The target is a bacterial nuclear transport factor 2 family protein, with this sequence: MNTNENNNALVIAKAYFEAMANKDIEKLMTLVSDKVTTTSPLGNLEGRESFQNFAEGFARMINKLTLITAFGDNKEAVIVYHSNTIPVPDATVAEYIVVEDNKISSVQVIYDGTPFAAYAATQSKH

The starting binder is a nanobody (VHH), with this sequence: QVQLVETGGGLVQPGGSLKLSCAASGSISRIDMAGWYRQAPGKQRELVATMFFGGLTHSEDSVKGRFTISRDNAKNTVYLQMNSLKPEDTAVYYCNAIIYPPGTLTYWGQGTQVTVSS

In silico complex, binder last:
């Protein structure tokens, strides 16, 4: 058993999920590289500052995140979780995470964005 | 207290461009979600574009590729860049801003007229 496995992407991805679910942005930012890239159905982000702005905004909207499963090796991982947020109470999200030098270097967020657009559309009735 | 003010509307020829601005007139510390909506004569107000948490954006199919929502974080100002304008884009354009917990607050502007005509 390798007890000193610092490049274990699965371990880092689980820590990432826990930090986000607990709205611990300070901890979350210790896990990402300066050059982190993020892709999602609603757009892409480049760099640490953009990622932090995203994470802070998302944290304000979270009611609860519940981990469904996680898989990974030393270099990459996938987390799958249920997301309850104010605009969309019921979403299943997957995130594909790549780790380089013990930091997350890329995140691909995968979910159905249609309910977010629908939520925004309902605001027109007010 | 807080009011949103839209500016940048006007008369423009088909194929032209306009950039709308939406600025808060009072003290507002953040905007968690913002949107642009439009209402043409005799029609219901409809969504045009949305800015979601963290600056992620979406434009509706009818304007995708032509209209882009953006934000100036330093000024708490939201923009709508409107390109390749068509007569069917003629409407009053409204912005809104939403601030989440502890209680969700929604603010609307008074609107700015955009007229696309030869």

Residues are numbered sequentially along each chain, without an antibody numbering scheme. All structures and binding outcomes here are computed predictions rather than measurements.

The site on the target includes a hydrophobic surface formed by L42, L45, F54, M61, I86 and F116, the positively charged R60, and a helix bearing Y119, A120, Q123 and S124. In the starting model, the binder's CDR2 residues F52, F53 and L56 cover much of the hydrophobic surface, and its CDR3 reaches target M61 and I86. Binder D32 in CDR1 forms a salt bridge with target R60, while the binder's framework residues Y37, R45, L47 and W108 lie along the helix.

Each mutant is made from the running best, initially the starting design, and is compared with it.

## Mutant 1: positions 50, 96 and 100

The substitutions are T to M at position 50, N to E at position 96 and Y to E at position 100. Predicted binding is greatly reduced, and the starting design stays.

The mutant cannot be placed reliably, so only the old contacts offer clues. Binder T50 sits against target A120, where methionine may be too long. The glutamates put charge at position 96, which only grazed target Q123, and at position 100, whose ring covered the nonpolar target residues M61 and I86. Any of these could be costly.

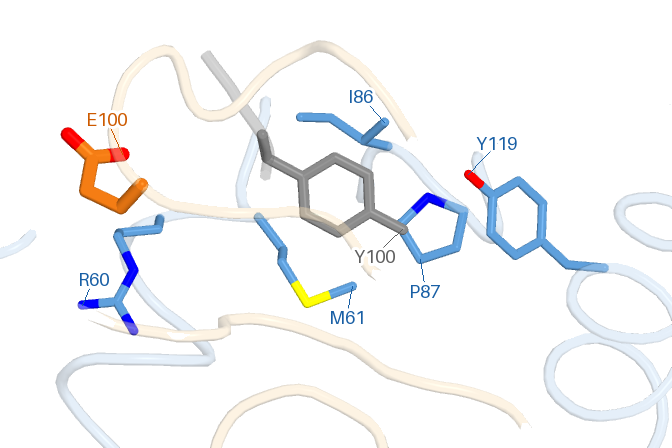
Y to E at position 100, with the mutant laid onto the earlier pose, shows the old side chain in gray, the new in orange, and target R60, M61, I86, P87 and Y119 in blue. Each close-up shows one of several predicted models, with close polar atoms joined by dashes; the text goes by what most predictions agree on, which may be fewer bonds.

## Mutant 2: positions 58 and 106

Changing H to Y at position 58 and T to N at position 106 gives a predicted gain, and this mutant becomes the running best.

In CDR2, tyrosine rests against target A117, which histidine hardly reached. In CDR3, asparagine forms a hydrogen bond with target Q123, whereas threonine had no steady partner. Either new contact may contribute.

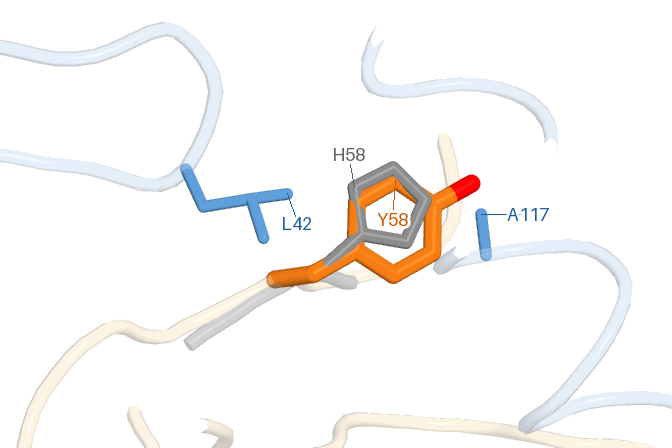
H to Y at position 58 is shown beside target L42 and A117.

## Mutant 3: positions 32, 100 and 106

This mutant combines D to L at position 32, Y to W at position 100 and N to Q at position 106. The set is predicted to impair binding and is dropped.

Leucine touches target R60 and M61 but cannot form the salt bridge. Tryptophan lies against target R60, giving up tyrosine's contacts with target M61, I86 and Y119. Glutamine keeps the hydrogen bond to target Q123 and adds one to Y119, so the first two substitutions are the likelier causes.

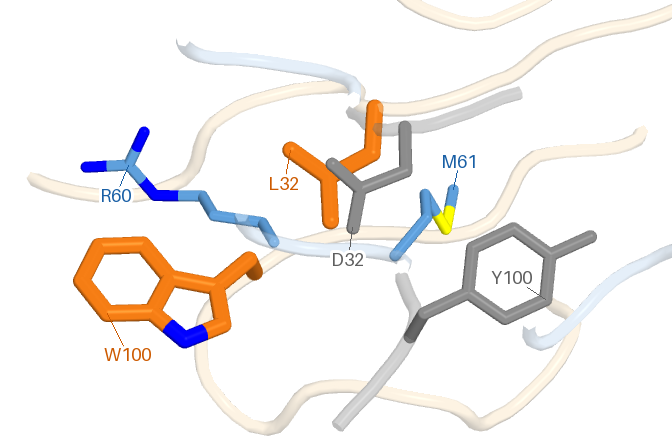
Y to W at position 100 and D to L at position 32 appear near target R60 and M61, with the old binder laid onto the new pose.

## Mutant 4: position 52

The single substitution F to Y at position 52 brings a large predicted loss, so phenylalanine stays.

Both rings contact target L42 and F116, and tyrosine even adds a hydrogen bond to the backbone of F116. The contacts alone do not explain the loss. Possibly the hydroxyl is crowded in this hydrophobic spot, or stripping away its water costs more than the new bond returns.

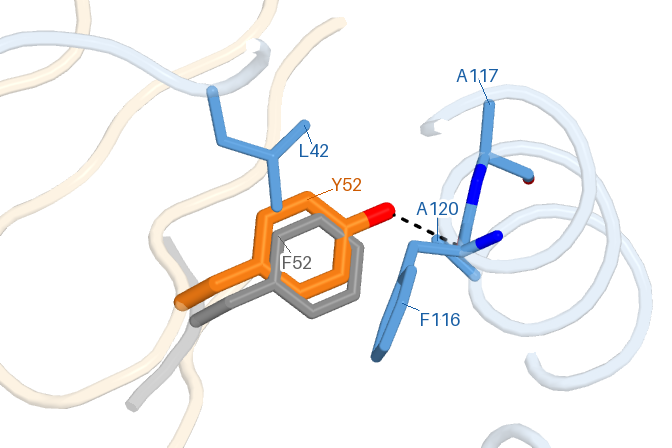
F to Y at position 52 is shown among target L42, F116, A117 and A120.

## Mutant 5: position 50

Substituting T to G at position 50 is predicted to be strongly deleterious, and threonine is kept.

No reliable bound arrangement emerges. Glycine removes the side chain that meets target A120 and makes the backbone more flexible. Threonine may therefore matter as a contact, as a support for CDR2, or as both.

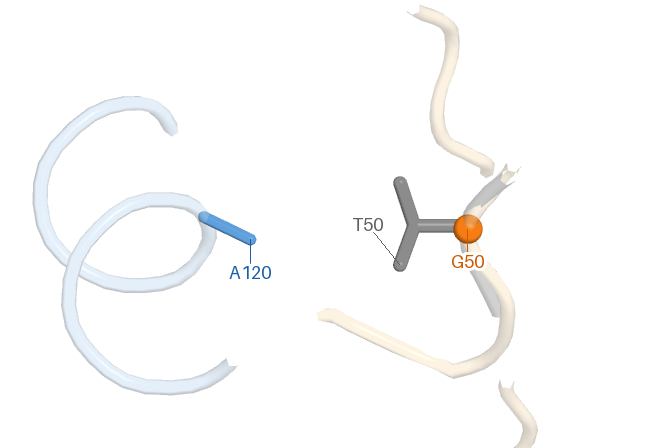
T to G at position 50 is shown opposite target A120.

## Mutant 6: positions 52, 56 and 100

Here F to Y at position 52 accompanies L to Q at position 56 and Y to W at position 100. Predicted binding is sharply reduced, and none is retained.

The mutant's placement is uncertain. Tyrosine 52 is already unfavorable alone, and glutamine replaces a leucine that fitted against target L42, G43, L45 and F54. A polar amide probably suits that patch poorly, although its share of the loss is unknown.

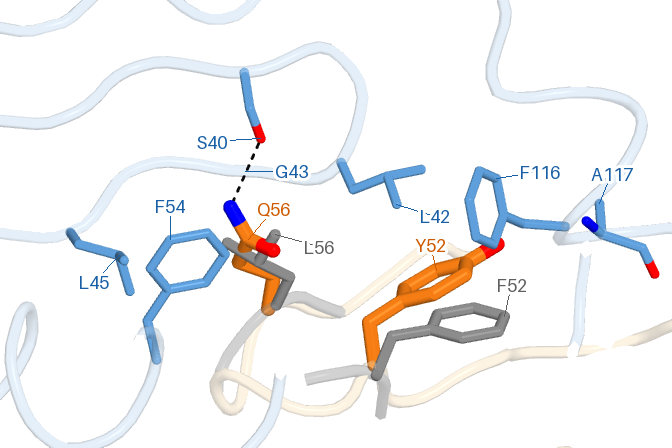
L to Q at position 56 and F to Y at position 52 appear with target residues including L42, L45, F54 and F116.

## Mutant 7: positions 100 and 101

With Y to F at position 100 and P to L at position 101, predicted binding is improved. Both CDR3 substitutions enter the running best.

Phenylalanine gives up the hydrogen bond to target Y119 but nestles against target M61, I86, P87 and Y119, a largely nonpolar group suited to a plain ring. Leucine keeps proline's contact with target I86. Elsewhere, binder W108 gains a hydrogen bond to the backbone of target H126.

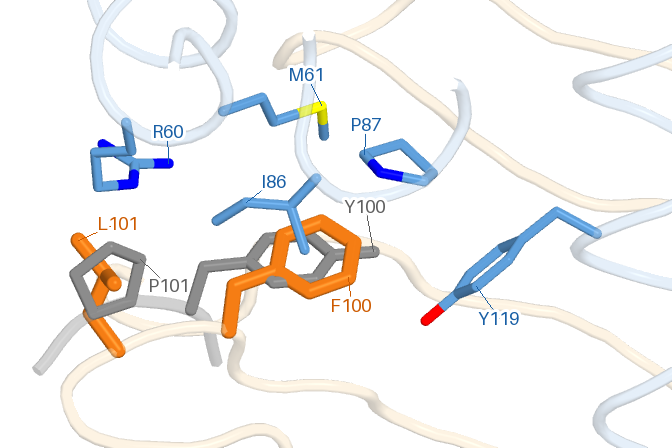
Y to F at position 100 and P to L at position 101 are shown with target R60, M61, I86, P87 and Y119.

## Mutant 8: positions 28, 30 and 53

The substitutions are I to V at position 28, R to I at position 30 and F to Y at position 53. Together they are predicted to be beneficial, and all are carried forward.

Position 28 has no steady target contact either way. Isoleucine 30 leans against target R60, where the arginine it replaces no longer held a steady contact. Tyrosine 53 leaves the target's L42, F54, F58, M61 and F116 for its E56 and G57, a more polar setting that may suit the hydroxyl, while binder F52 picks up target M61. The gain cannot be assigned to one change.

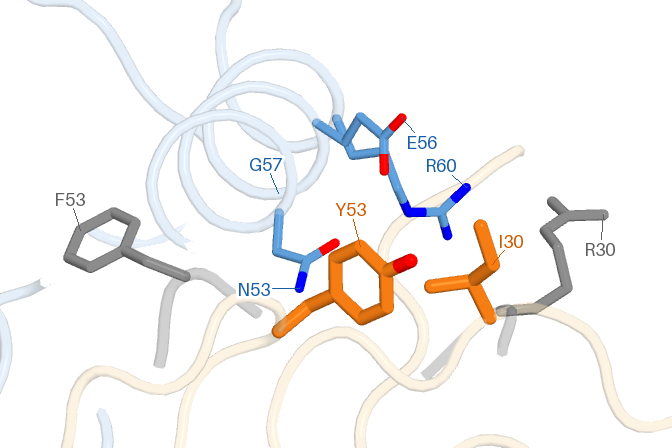
F to Y at position 53 and R to I at position 30 appear with target N53, E56, G57 and R60, with the old binder laid onto the new pose.

## Mutant 9: position 103

G to R at position 103 is predicted to improve binding and joins the running best.

Neither residue at this CDR3 position touches the target consistently, so the contacts leave the gain unexplained.

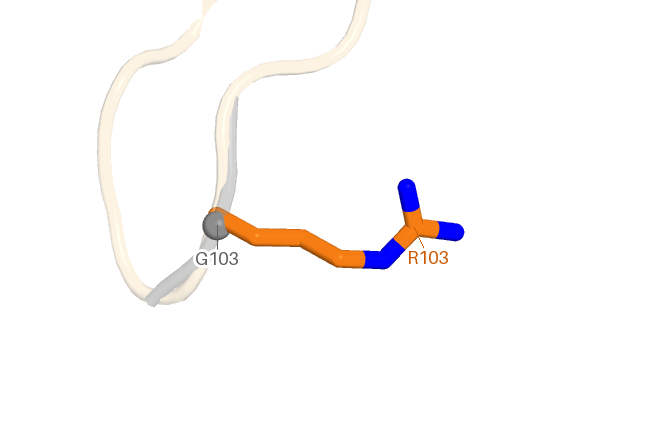
G to R at position 103 is shown with no target residue close enough to draw.

## Mutant 10: positions 56, 57 and 104

Combining L to R at position 56, T to L at position 57 and T to S at position 104 produces a large predicted loss. The running best stands.

Arginine finds a hydrogen bond to target Y111, but loses target G43 and L45 and brings charge to a hydrophobic patch. Position 57 loses its backbone hydrogen bond with target L42, suggesting that CDR2 shifts. Framework hydrogen bonds to target S124 and H126 also disappear. Position 104 is peripheral in both designs, making it a less likely cause.

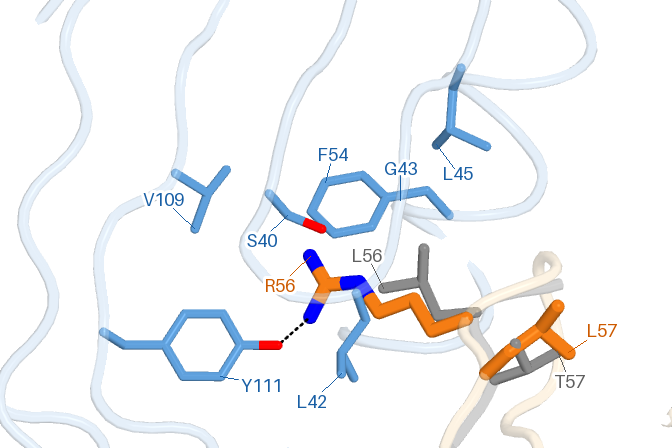
L to R at position 56 and T to L at position 57 appear with target residues including L42, G43, L45, F54 and Y111.

## Mutant 11: position 32

D to N at position 32 is predicted to impair binding severely, and aspartate stays.

Asparagine is nearly the same size but uncharged. The salt bridge to target R60 vanishes, leaving only glancing contact with target G57, R60 and M61. Because little else distinguishes the side chains, the negative charge is probably what this position supplies.

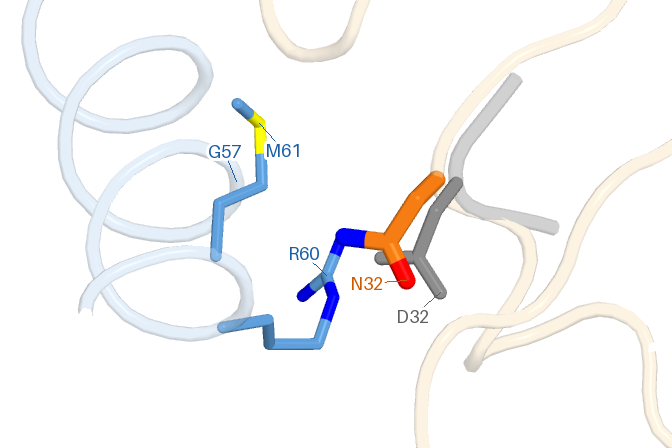
D to N at position 32 is shown near target G57, R60 and M61.

## Mutant 12: positions 50 and 57

After T to E at position 50 and T to G at position 57, predicted binding is much reduced. Neither is kept.

Glycine preserves the backbone hydrogen bond with target L42. Glutamate bonds to the backbone of target A117 in place of threonine's contact with A120, and binder Y37 and R45 lose contacts along the same target helix. A longer, charged residue at position 50 may unseat the framework, though added flexibility at position 57 could also contribute.

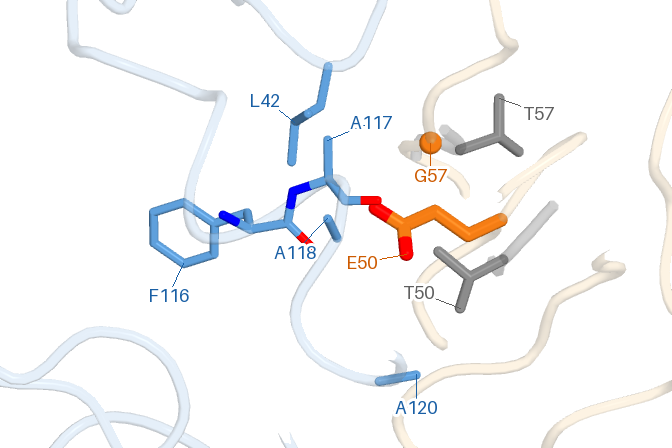
T to E at position 50 and T to G at position 57 are shown with target L42, F116, A117, A118 and A120.

## Mutant 13: positions 100 and 106

This mutant pairs F to Q at position 100 with N to T at position 106. The predicted loss is large, and both are discarded.

Glutamine leaves the target's M61, I86, P87 and Y119 to bond with the backbone of its R60. Threonine loses the hydrogen bond to target Q123. CDR3 thus gives up two attachments, and both may matter.

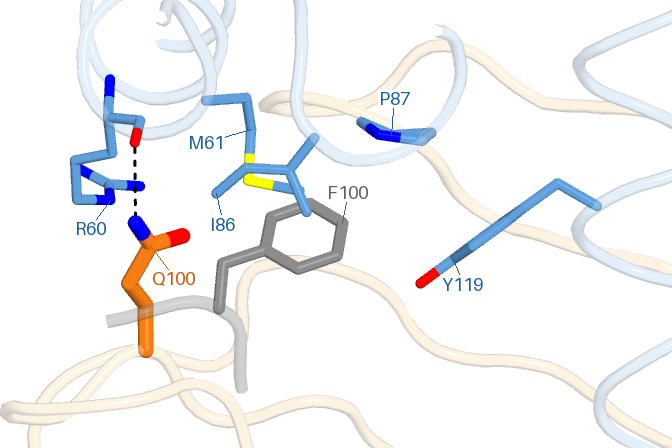
F to Q at position 100 appears with target R60, M61, I86, P87 and Y119.

## Mutant 14: positions 53 and 101

Y to F at position 53 with L to G at position 101 is predicted to be highly deleterious. The running best is unchanged.

Phenylalanine returns to target F54, F58 and M61, and binder F52 loses target M61, suggesting that the two rings compete for it. Glycine removes leucine's contact, which by now is with target R60, and may loosen CDR3. The two effects cannot be separated.

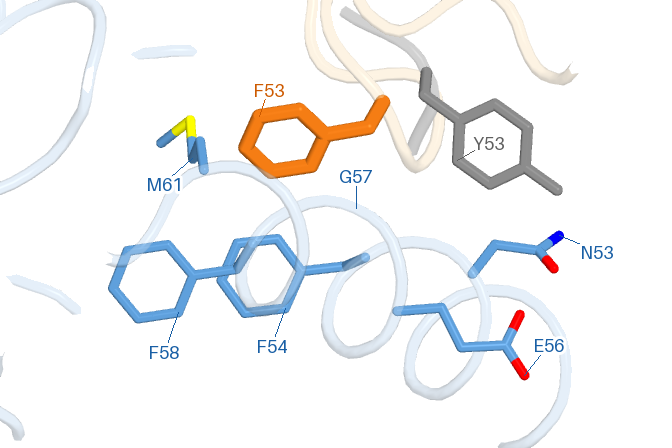
Y to F at position 53 is shown beside target N53, F54, E56, G57, F58 and M61.

## Mutant 15: position 33

Changing M to I at position 33 reduces predicted binding, so methionine remains.

This CDR1 methionine spans target Y119 and A120. Isoleucine reaches only Y119, and binder F100 loses its own contact with that residue. A flexible, unbranched chain seems to fit better here than a shorter, branched one.

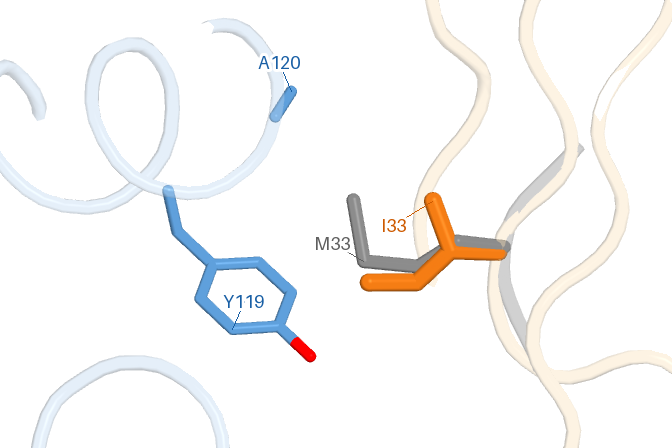
M to I at position 33 is shown with target Y119 and A120.

## Mutant 16: position 100

F to Y at position 100 gives a predicted loss, and phenylalanine is retained.

Tyrosine still meets target M61, I86 and P87, but no longer Y119. This reversal isolates the hydroxyl and suggests that its removal contributed to the predicted gain in mutant 7.

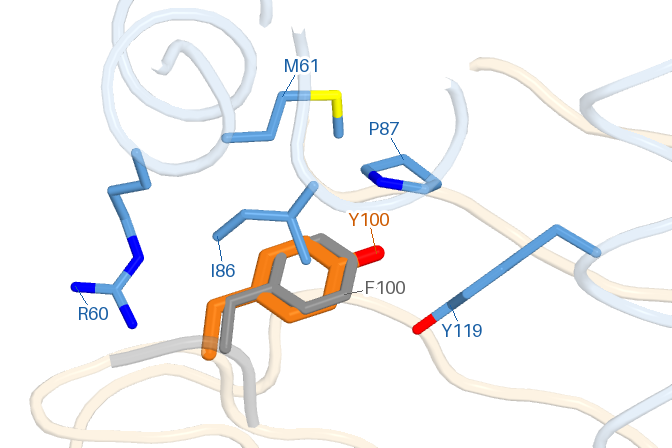
F to Y at position 100 appears among target R60, M61, I86, P87 and Y119.

## Mutant 17: positions 30, 57 and 58

The substitutions are I to K at position 30, T to Y at position 57 and Y to L at position 58. Predicted binding is improved, and all three enter the running best.

Lysine keeps the contact with target R60 despite their like charges, and adds a hydrogen bond through its own backbone. Tyrosine 57 preserves the backbone pairing with target L42. Leucine 58 reaches target L42 and F116 as well as A117, while binder F52 releases target F116 and binder T50 releases target A120. Broader hydrophobic contact at position 58 is a plausible contributor, but it is not tested alone.

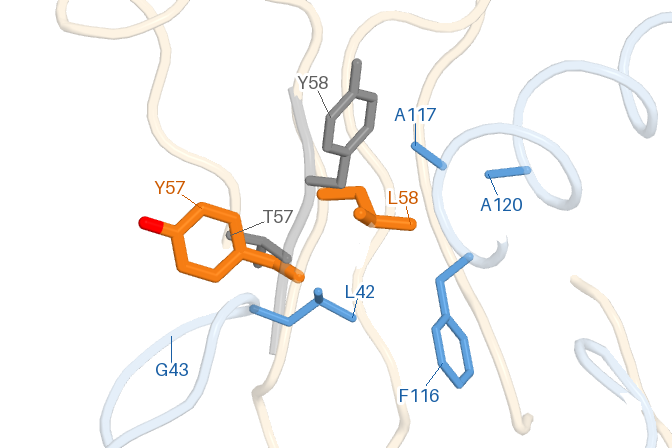
Y to L at position 58 and T to Y at position 57 are shown with target L42, G43, F116, A117 and A120.

## The design and its interface

Mutant 17 is the overall best, with predicted binding greatly improved over the start. Its sequence is: QVQLVETGGGLVQPGGSLKLSCAASGSVSKIDMAGWYRQAPGKQRELVATMFYGGLYLSEDSVKGRFTISRDNAKNTVYLQMNSLKPEDTAVYYCNAIIFLPRTLNYWGQGTQVTVSS

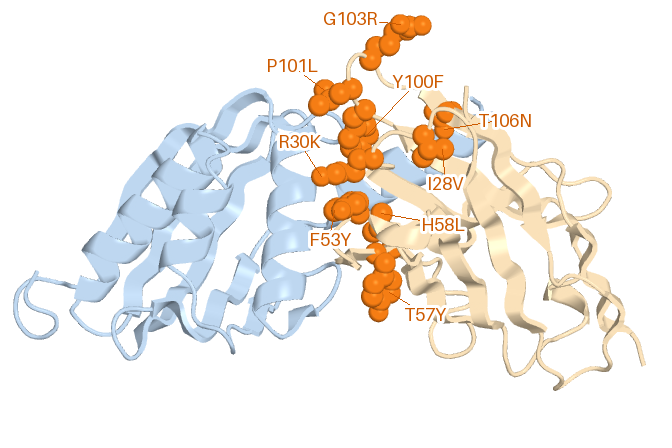
The whole final complex is shown with the target in pale blue, the binder in pale orange, and side chains that differ from the start as orange spheres.

The predictions favor a binder that meets the target's hydrophobic surface with nonpolar side chains and its R60 with a negative charge. Single substitutions give the clearest evidence: aspartate at binder position 32, methionine at 33, threonine at 50, and phenylalanine at 52 and 100. Arginine at 103 is also favored, for no evident structural reason.

Combined substitutions more tentatively support leucine at 56, 58 and 101, tyrosine at 53, and asparagine at 106 opposite target Q123. Position 57 pairs with target L42 through its backbone, which several side chains allow. Binder Y37, R45, L47 and W108 complete the interface along the target's last helix and tail.

The predictions argue against neutralizing position 32, adding a hydroxyl to the ring at 52 or 100, placing isoleucine at 33, or removing the side chain at 50. Longer residues at 50, and charged or amide side chains at 56 and 100, appear only in mutants with large predicted losses and are also best avoided.